# Side-chain swaps in a minibinder against a fungal DUF3074 protein

The target was a DUF3074 domain-containing protein from Agaricomycetes: MSAPLDFKQLLGLHPSSETLAKHISSLTALASITEAAVPEVKSYPDVVYFNYYVLGLSLMFKPINGYKPKTGLLRDQLKDVDVVVDGIDIYNVPKPKTGSASESKFKSTYASCPISPVVLTLSHGSTNKNAEPRPSHFEVKPETTGKEFVETMGEPDRKGGGAGPSSGSIGIWCEWSKDGVMVEFGGDESRGPQAWERGKDAVWKIISIFPPKTD

The starting design was a 68-residue minibinder: MITAEDIYNKALEIIIKTGDEELLEYLLDVYEHNRKSRRFKKSLEVIIKLADISEKEKEELIELLKKA

In silico complex, binder last:
């Protein structure tokens, strides 16, 4: 069976890649958007972002070949052959609920990515000698929680966020570096003094996909 | 102990003070998109090098960032 396009297949592509264009078109169709999705382009000397707010998607390009984009380039000024996708953010934005004041304070400009499930390809092998083998794929649904990520993918090797004394603290995030996956969790469960205890019930907010790290 | 987020907050103070709106936008975008990524420290280094502060101050911040 021909699987849907895996987001990891976008890694290393140029902005003008036919594969990237087909992926964006597929997302546009799933979102029932009649116009072609045009990203906001944000260029900087070491990074270029393509922000597809209506598709719940952000692509991060890194410059190659010594290219240093000028800040503030228009899309047609970008040297497409000299940047490659190095990161992909997929957003899962819950609809506002009546009376939820805390969620209204952090209104997202992104819609939810229309693909469900998001299929994550997991690397073979385990970092824990006694852990059960992981499946080759993890199907992530809009309601998937931190517990499900850990049960399926194992213990993350980098993590942070959650508790902070100041406003603006970010929610819990976990990284599985060998899979090239990071997940940030949303909602009240991922914030505040008991965020790590409650984080097992938190629903994912952002999945970030990047080239796997073996070191 | 100094973290990469501590260096980000220091850069934020500096850039707000200098009034460089373009560099501020860059810093805020890096924080929004890359604050959790392994690229965060490298992007901070690039931004610090662009800031309108003395070369001595840049070197001090970059050395702290390498240790973070």
């Amino acid at each position: 069976m021909s699987a849907p396009l895996d987001f990891k297949q976008l890694l290393g592509l140029h902005p003008s890649s036919e594969t990237l264009a087909k992926h964006i078109s597929s997302l546009t169709a799933l979102a029932s958007i009649t116009e072609a999705a045009v990203p906001e382009v944000k260029s900087y000397p070491d990074v270029v972002y393509f922000n597809y707010y209506v598709l719940g998607l952000s692509l991060m390009f890194k410059p190659i070949n010594g290219y240093k984009p000028k800040t503030g380039l228009l899309r047609d000024q970008l040297k497409d052959v000299d940047v490659v996708v190095d990161g992909i953010d997929i957003y899962n934005v819950p609809k506002p609920k009546t009376g939820s004041a805390s969620e209204s304070k952090f209104k997202s400009t992104y819609a939810s990515c229309p693909i469900s499930p998001v299929v994550l390809t997991l690397s073979h092998g385990s970092t824990n000698k006694n852990a059960e083998p992981r499946p080759s794929h993890f199907e992530v649904k809009p309601e998937t929680t931190g517990k499900e990520f850990v049960e399926t993918m194992g213990e993350p090797d980098r993590k942070g966020g959650g508790a902070g004394p100041s406003s603006g603290s970010i929610g819990i995030w976990c990284e599985w570096s060998k899979d090239g996956v990071m997940v940030e969790f949303g909602g009240d469960e991922s914030r505040g003094p008991q965020a790590w205890e409650r984080g097992k019930d938190a629903v994912w907010k952002i999945i970030s996909i990047f080239p796997p790290k073996t070191d | 102990m100094i973290t990469a987020e501590d260096i980000y907050n220091k850069a934020l103070e500096i850039i707000i003070k200098t009034g460089d709106e373009e560099l501020l936008e860059y810093l805020l975008d890096v924080y929004e998109h890359n604050r959790k990524s392994r690229r965060f420290k490298k992007s901070l280094e690039v931004i610090i090098k662009l800031a309108d502060i003395s070369e001595k101050e840049k070197e001090e911040l970059i050395e702290l960032l390498k240790k973070a």

The site spanned several target strands and their adjoining loops. The binder's second helix lay along target K42, Y44 and Y49, and its third helix met target D46. The loop between these helices reached a hydrophobic patch formed by target I170, W173 and M182, bordered by the charged R158, E175 and E184. All structures and binding outcomes here came from computation, not experiment.

## 1. Y26W, R39K, S43T

Binder Y26 rested against target Y44 and P45 and hydrogen-bonded to D46. Binder R39 touched target M60 and bonded to the D46 backbone, while binder S43 also hydrogen-bonded to that aspartate. The mutant was predicted to bind far more weakly than the starting design. It could not be placed reliably, suggesting that even conservative swaps could upset the geometry around target D46.

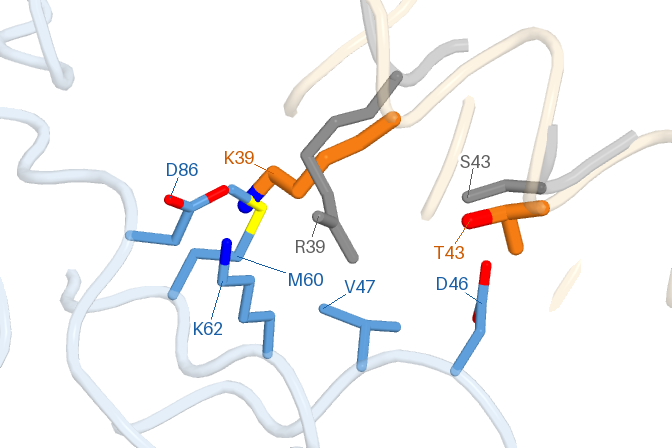
R39K and S43T overlaid on the earlier pose, with old side chains gray, new ones orange, and target D46, M60 and D86 blue. The close-ups each come from a single predicted structure, whose polar contacts are dashed; the text goes by what most predictions agree on, which may be fewer bonds.

## 2. V30Y, H33N

Binder V30 grazed target Y49, and binder H33 leaned on the same ring. With both swapped, the modelled interaction became much weaker. No convincing binding mode emerged; a bulky tyrosine may have crowded the helix face, or asparagine may have covered the ring poorly.

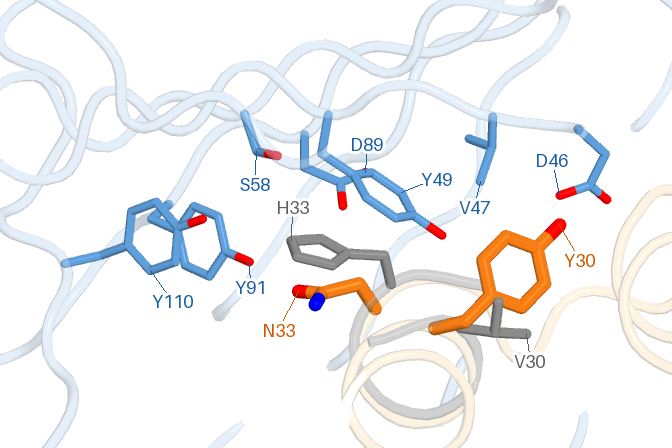
H33N and V30Y superposed on the earlier pose, near target V47, Y49 and S58.

## 3. Y26H, E32M, H33E

These swaps altered binder Y26, beside target Y44, P45 and D46; binder E32, which brushed target Y110; and binder H33, against target Y49. The mutant underperformed badly in silico. Its position was uncertain, plausibly because both ring contacts had been disturbed together.

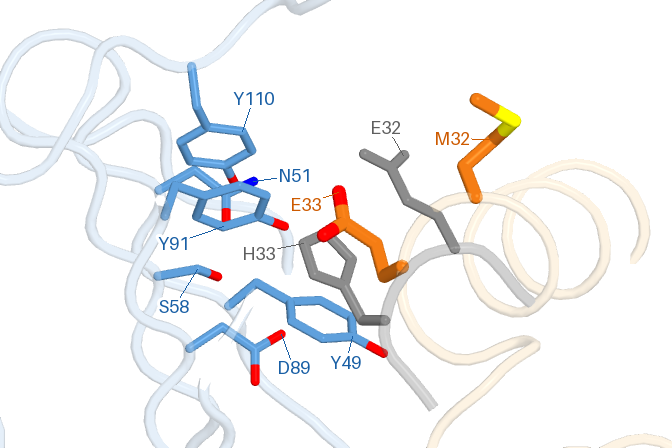
H33E and E32M with target Y49, D89 and Y110.

## 4. Y26M, D29R, E32D

Alongside binder Y26 and E32, this mutant changed D29, which sat against target Y49, formed a salt bridge with K42 and hydrogen-bonded to Y44. Predicted binding was far weaker, with no dependable pose. Repulsion between arginine and target K42 was a reasonable suspect, though so was the missing tyrosine.

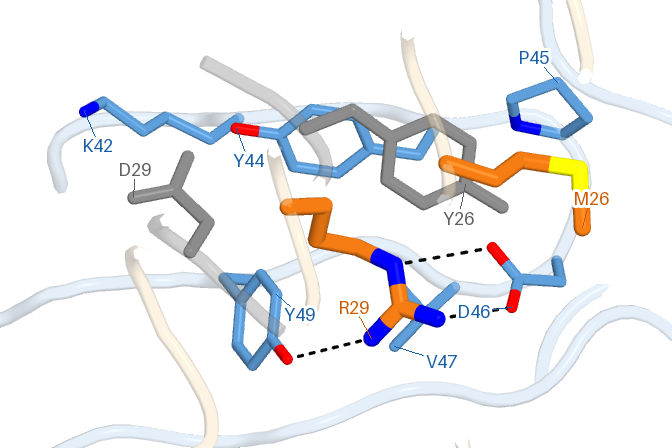
D29R and Y26M with target K42, Y44, D46 and Y49.

## 5. N34Q, I53V

Binder N34 hydrogen-bonded to target Y49, whereas binder I53 lay in a loop without lasting target contact. This mutant was predicted to bind more tightly and became the incumbent.

Q34 kept the hydrogen bond and also reached target M60, which binder R39 stopped touching. V53 remained off the interface. Glutamine's extra methylene probably supplied useful reach, although the swaps were not tested separately.

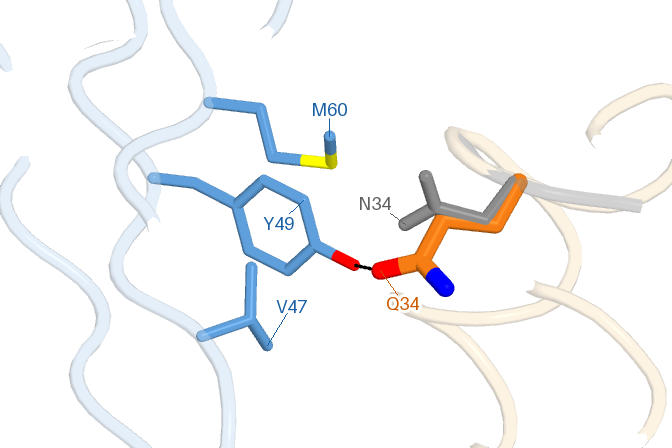
N34Q with target V47, Y49 and M60.

## 6. K42G, A51M

Neither the binder's own K42, in the third helix, nor its loop residue A51 engaged the target consistently. The mutant outperformed the incumbent in silico, and both swaps were carried forward. The new residues made no persistent contacts either. Binder R39 regained target M60, but the contacts offered no clear explanation for the gain.

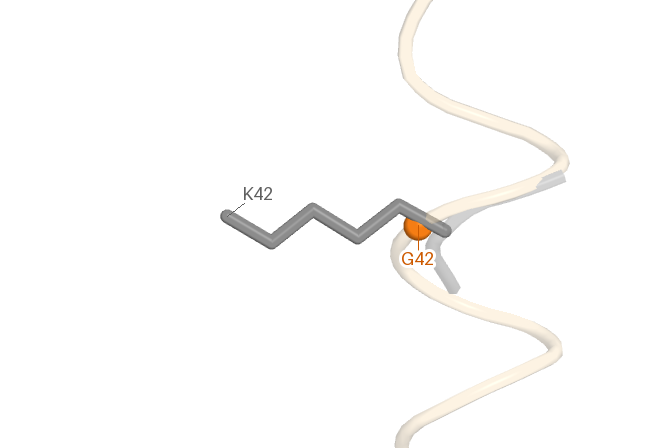
Binder swap K42G, with no target residue near enough to draw.

## 7. Y31R, R35Y, K36P

Binder Y31 skimmed target I170. Binder R35 and K36 both touched that isoleucine and formed salt bridges with target E184, and the lysine also lay across target W173 and M182. The modelled interaction was essentially unchanged, so the incumbent stayed.

R31 hydrogen-bonded to the backbone of target G168, and Y35 rested on target I170. P36 covered the hydrophobic patch, its backbone bonding to target R158, while binder R38 gained a salt bridge to target D157. These additions may have merely offset the lost E184 salt bridges.

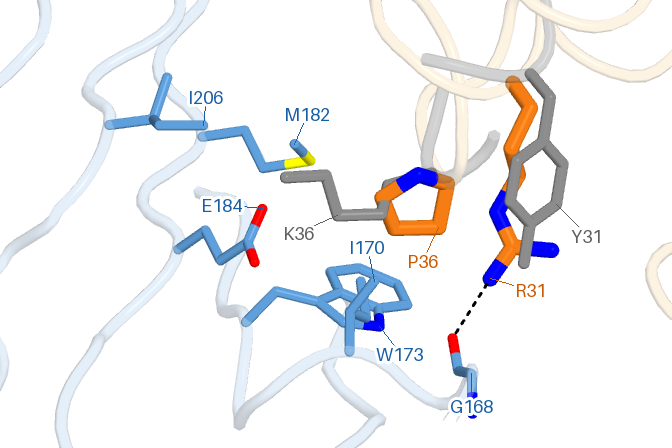
K36P and Y31R with target G168, I170, W173 and M182.

## 8. R35Y, K36P, R39T

The same loop swaps at the hydrophobic patch now accompanied a change at binder R39, which touched target M60, bonded to the D46 backbone and paired with D86. The modelled interaction got stronger, making this the new incumbent.

Y35 and P36 repeated their contacts from the previous mutant, while T39 only brushed target M60 and D86. The salt bridges to target E184 and D86 thus appeared dispensable, and proline may have suited the patch by stiffening the loop while presenting a nonpolar ring. The advantage over mutant 7 could have come from introducing T39, retaining Y31, or both.

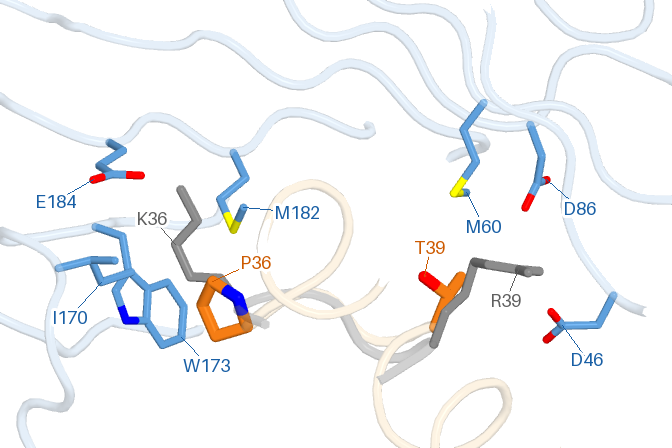
K36P and R39T with target M60, D86, I170, W173 and M182.

## 9. Y26E, Y35F

Binder Y26 still met target Y44, P45 and D46, and binder Y35 lay on target I170. Swapping both gave much weaker predicted binding and no trustworthy placement. Phenylalanine removed only a hydroxyl, so the likelier cause was glutamate, which replaced a ring with a negative charge near target D46.

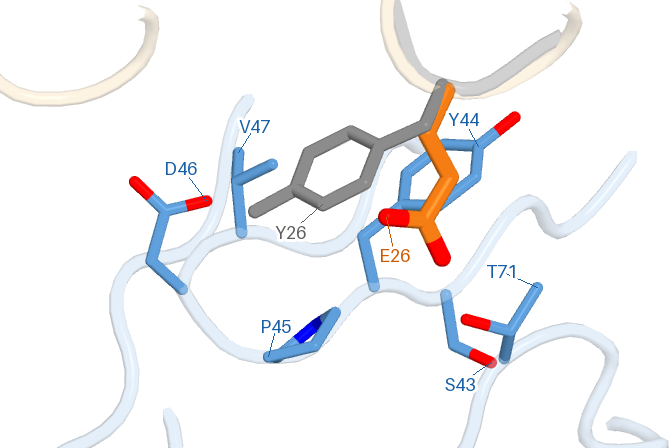
Y26E laid onto the earlier pose, beside target Y44, P45 and D46.

## 10. P36L, V46R

Binder P36 occupied the hydrophobic patch and bonded to target R158, while binder V46 touched target D46. In silico, the mutant underperformed by a wide margin.

The binder adopted a different pose, with R46 forming a salt bridge to target D46 and a hydrogen bond to Y49, and L36 holding no stable contact. The new polar pairings apparently could not compensate for position 36 leaving the patch.

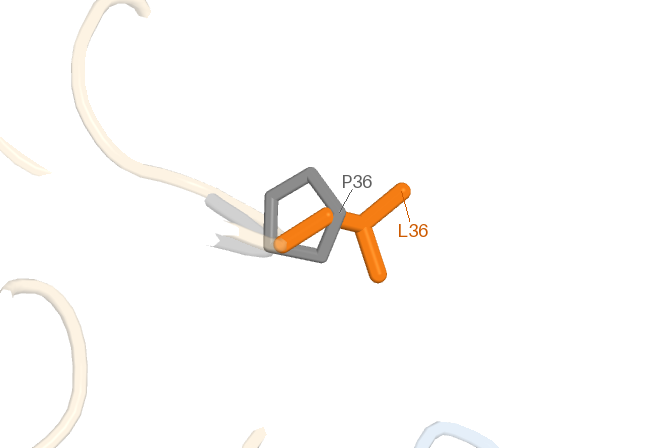
P36L with the old binder superposed on the new pose and no target residue close enough to show.

## 11. H33F, P36Y

In the incumbent, binder H33 lay against target Y49 and hydrogen-bonded to S58, while binder P36 covered target I170, W173 and M182. The mutant was predicted to bind more weakly.

F33 touched target Y49 and N51 but could not bond to S58. Y36 hydrogen-bonded to target D89 and S208 and kept proline's contacts except I170. Binder Y31 settled on target I170, and binder Y35 bonded to target E184. The added hydrogen bonds may not have repaid the costs of desolvation and a looser loop.

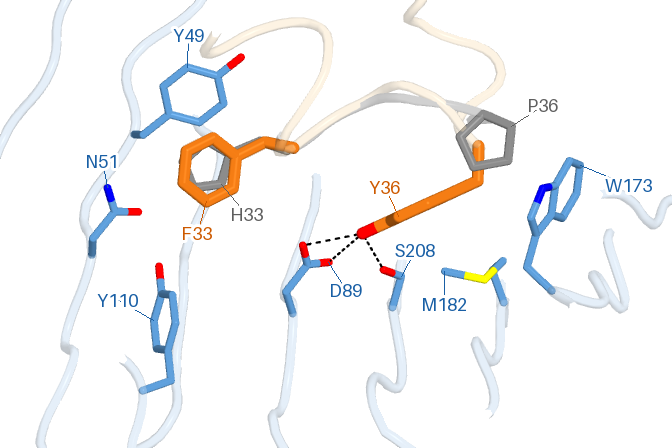
P36Y and H33F with target Y49, N51, D89, W173 and S208.

## 12. D29M, P36V

Binder D29 made polar bonds to target K42 and Y44, and binder P36 sat on the hydrophobic patch. Here the modelled interaction got weaker.

M29 preserved the packing but lost those bonds. V36 retained target W173 and M182 but let go of I170 and R158. Binder E25 gained a hydrogen bond to target Y44, and binder H33 switched its bond from target S58 to Y110. Nonpolar contact alone seemed insufficient at one or both swapped positions.

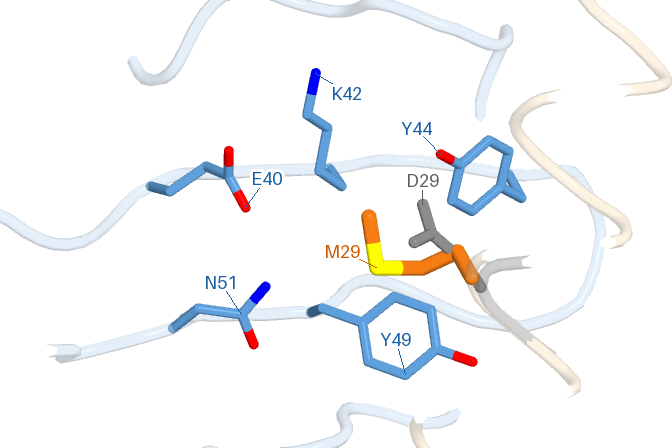
D29M with target K42, Y44 and Y49.

## 13. Y26K, E32D, H33Y

Binder Y26 adjoined target Y44, P45 and D46, binder E32 lightly met target Y110, and binder H33 engaged target Y49 and S58. The mutant underperformed severely in silico and found no well-defined pose. Lysine might have paired with target D46, but any such benefit was probably outweighed by losing the ring at 26 or enlarging the one at 33.

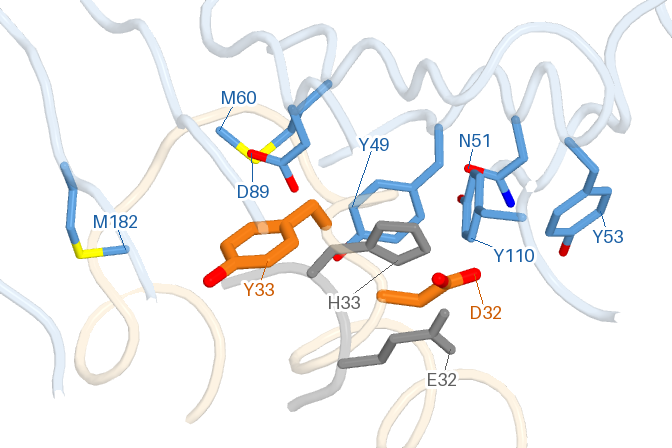
H33Y and E32D overlaid on the earlier pose, near target Y49, N51 and Y110.

## 14. P36G, R38P, K49E

Binder P36 covered the hydrophobic patch, and binder K49 had no regular target partner. Binder R38 ran alongside target K213 and R158, despite their like charge, forming a salt bridge with E175 and a hydrogen bond with S177. Predicted binding weakened sharply.

G36 kept only the backbone bond to target R158, P38 touched only target K213, and E49 stayed unengaged. Stripping both nonpolar and polar contacts from the loop was the likely cause.

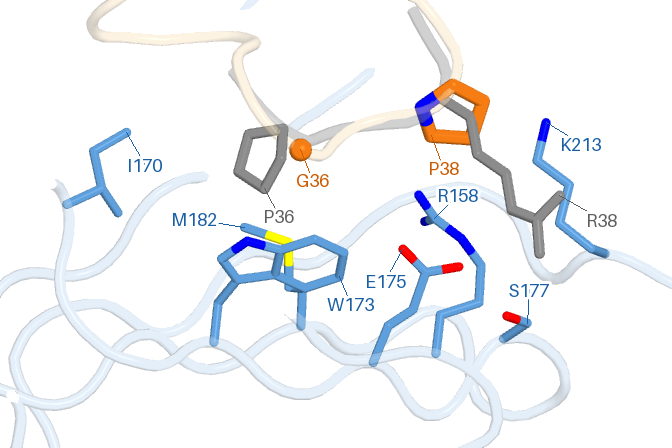
R38P and P36G with target R158, W173, E175, S177 and K213.

## 15. Y26L, V30L

Binder Y26 contacted target Y44, P45 and D46, while binder V30 only just reached target Y49. The double leucine mutant was predicted to bind far more weakly, and its placement was unresolved. Leucine presumably could not replace tyrosine's flat ring and hydroxyl, though crowding at position 30 was also possible.

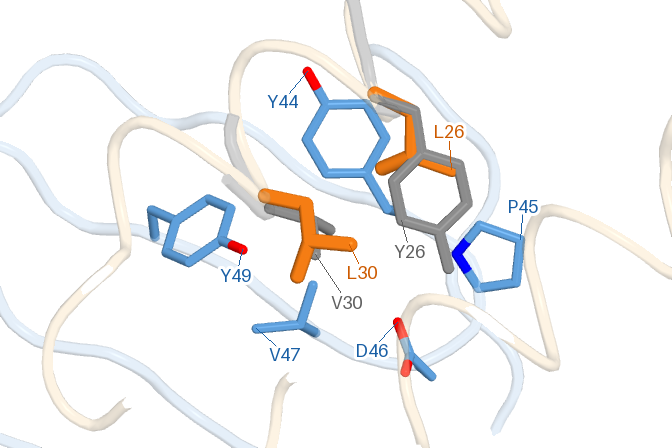
Y26L and V30L superposed on the earlier pose, with target Y44, P45, D46 and Y49.

## The resulting design and what the target favored

Mutant 8 was the best overall and was predicted to bind far more tightly than the start, with a confidently modelled interface. It carried N34Q, R35Y, K36P, R39T, K42G, A51M and I53V.

Its sequence was: MITAEDIYNKALEIIIKTGDEELLEYLLDVYEHQYPSRTFKGSLEVIIKLMDVSEKEKEELIELLKKA

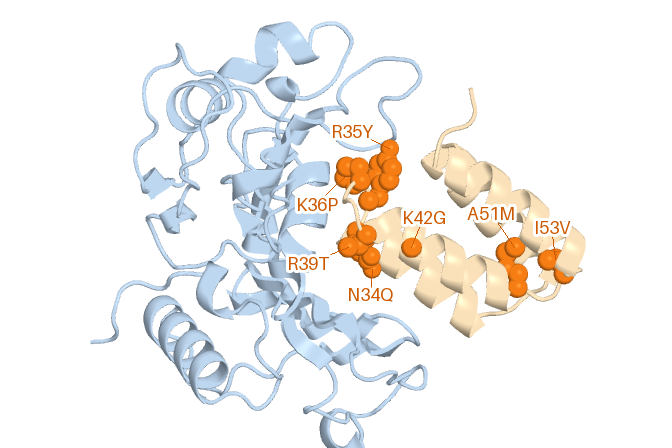
The final complex, with the target pale blue, the binder pale orange and side chains differing from the start as orange spheres.

On the binder's second helix, the predictions favored side chains that combined packing with polar bonds: tyrosine at 26 for target Y44, P45 and D46, aspartate at 29 for target K42 and Y44, histidine at 33 for target Y49 and S58, and glutamine at 34 for target Y49 and M60. In the loop, they favored tyrosine at 35 and a compact proline at 36 on the hydrophobic patch, with arginine at 38 reaching target E175 and S177. Binder S43 and V46 completed the surroundings of target D46.

The predictions argued most consistently against replacing binder Y26, since every mutant that did so lacked a reliable pose. They also disfavored mutants that enlarged binder position 30, removed the acid at 29, or replaced H33, P36 or R38, even when new polar bonds appeared. Because swaps always came in combination, each positional preference remained an inference.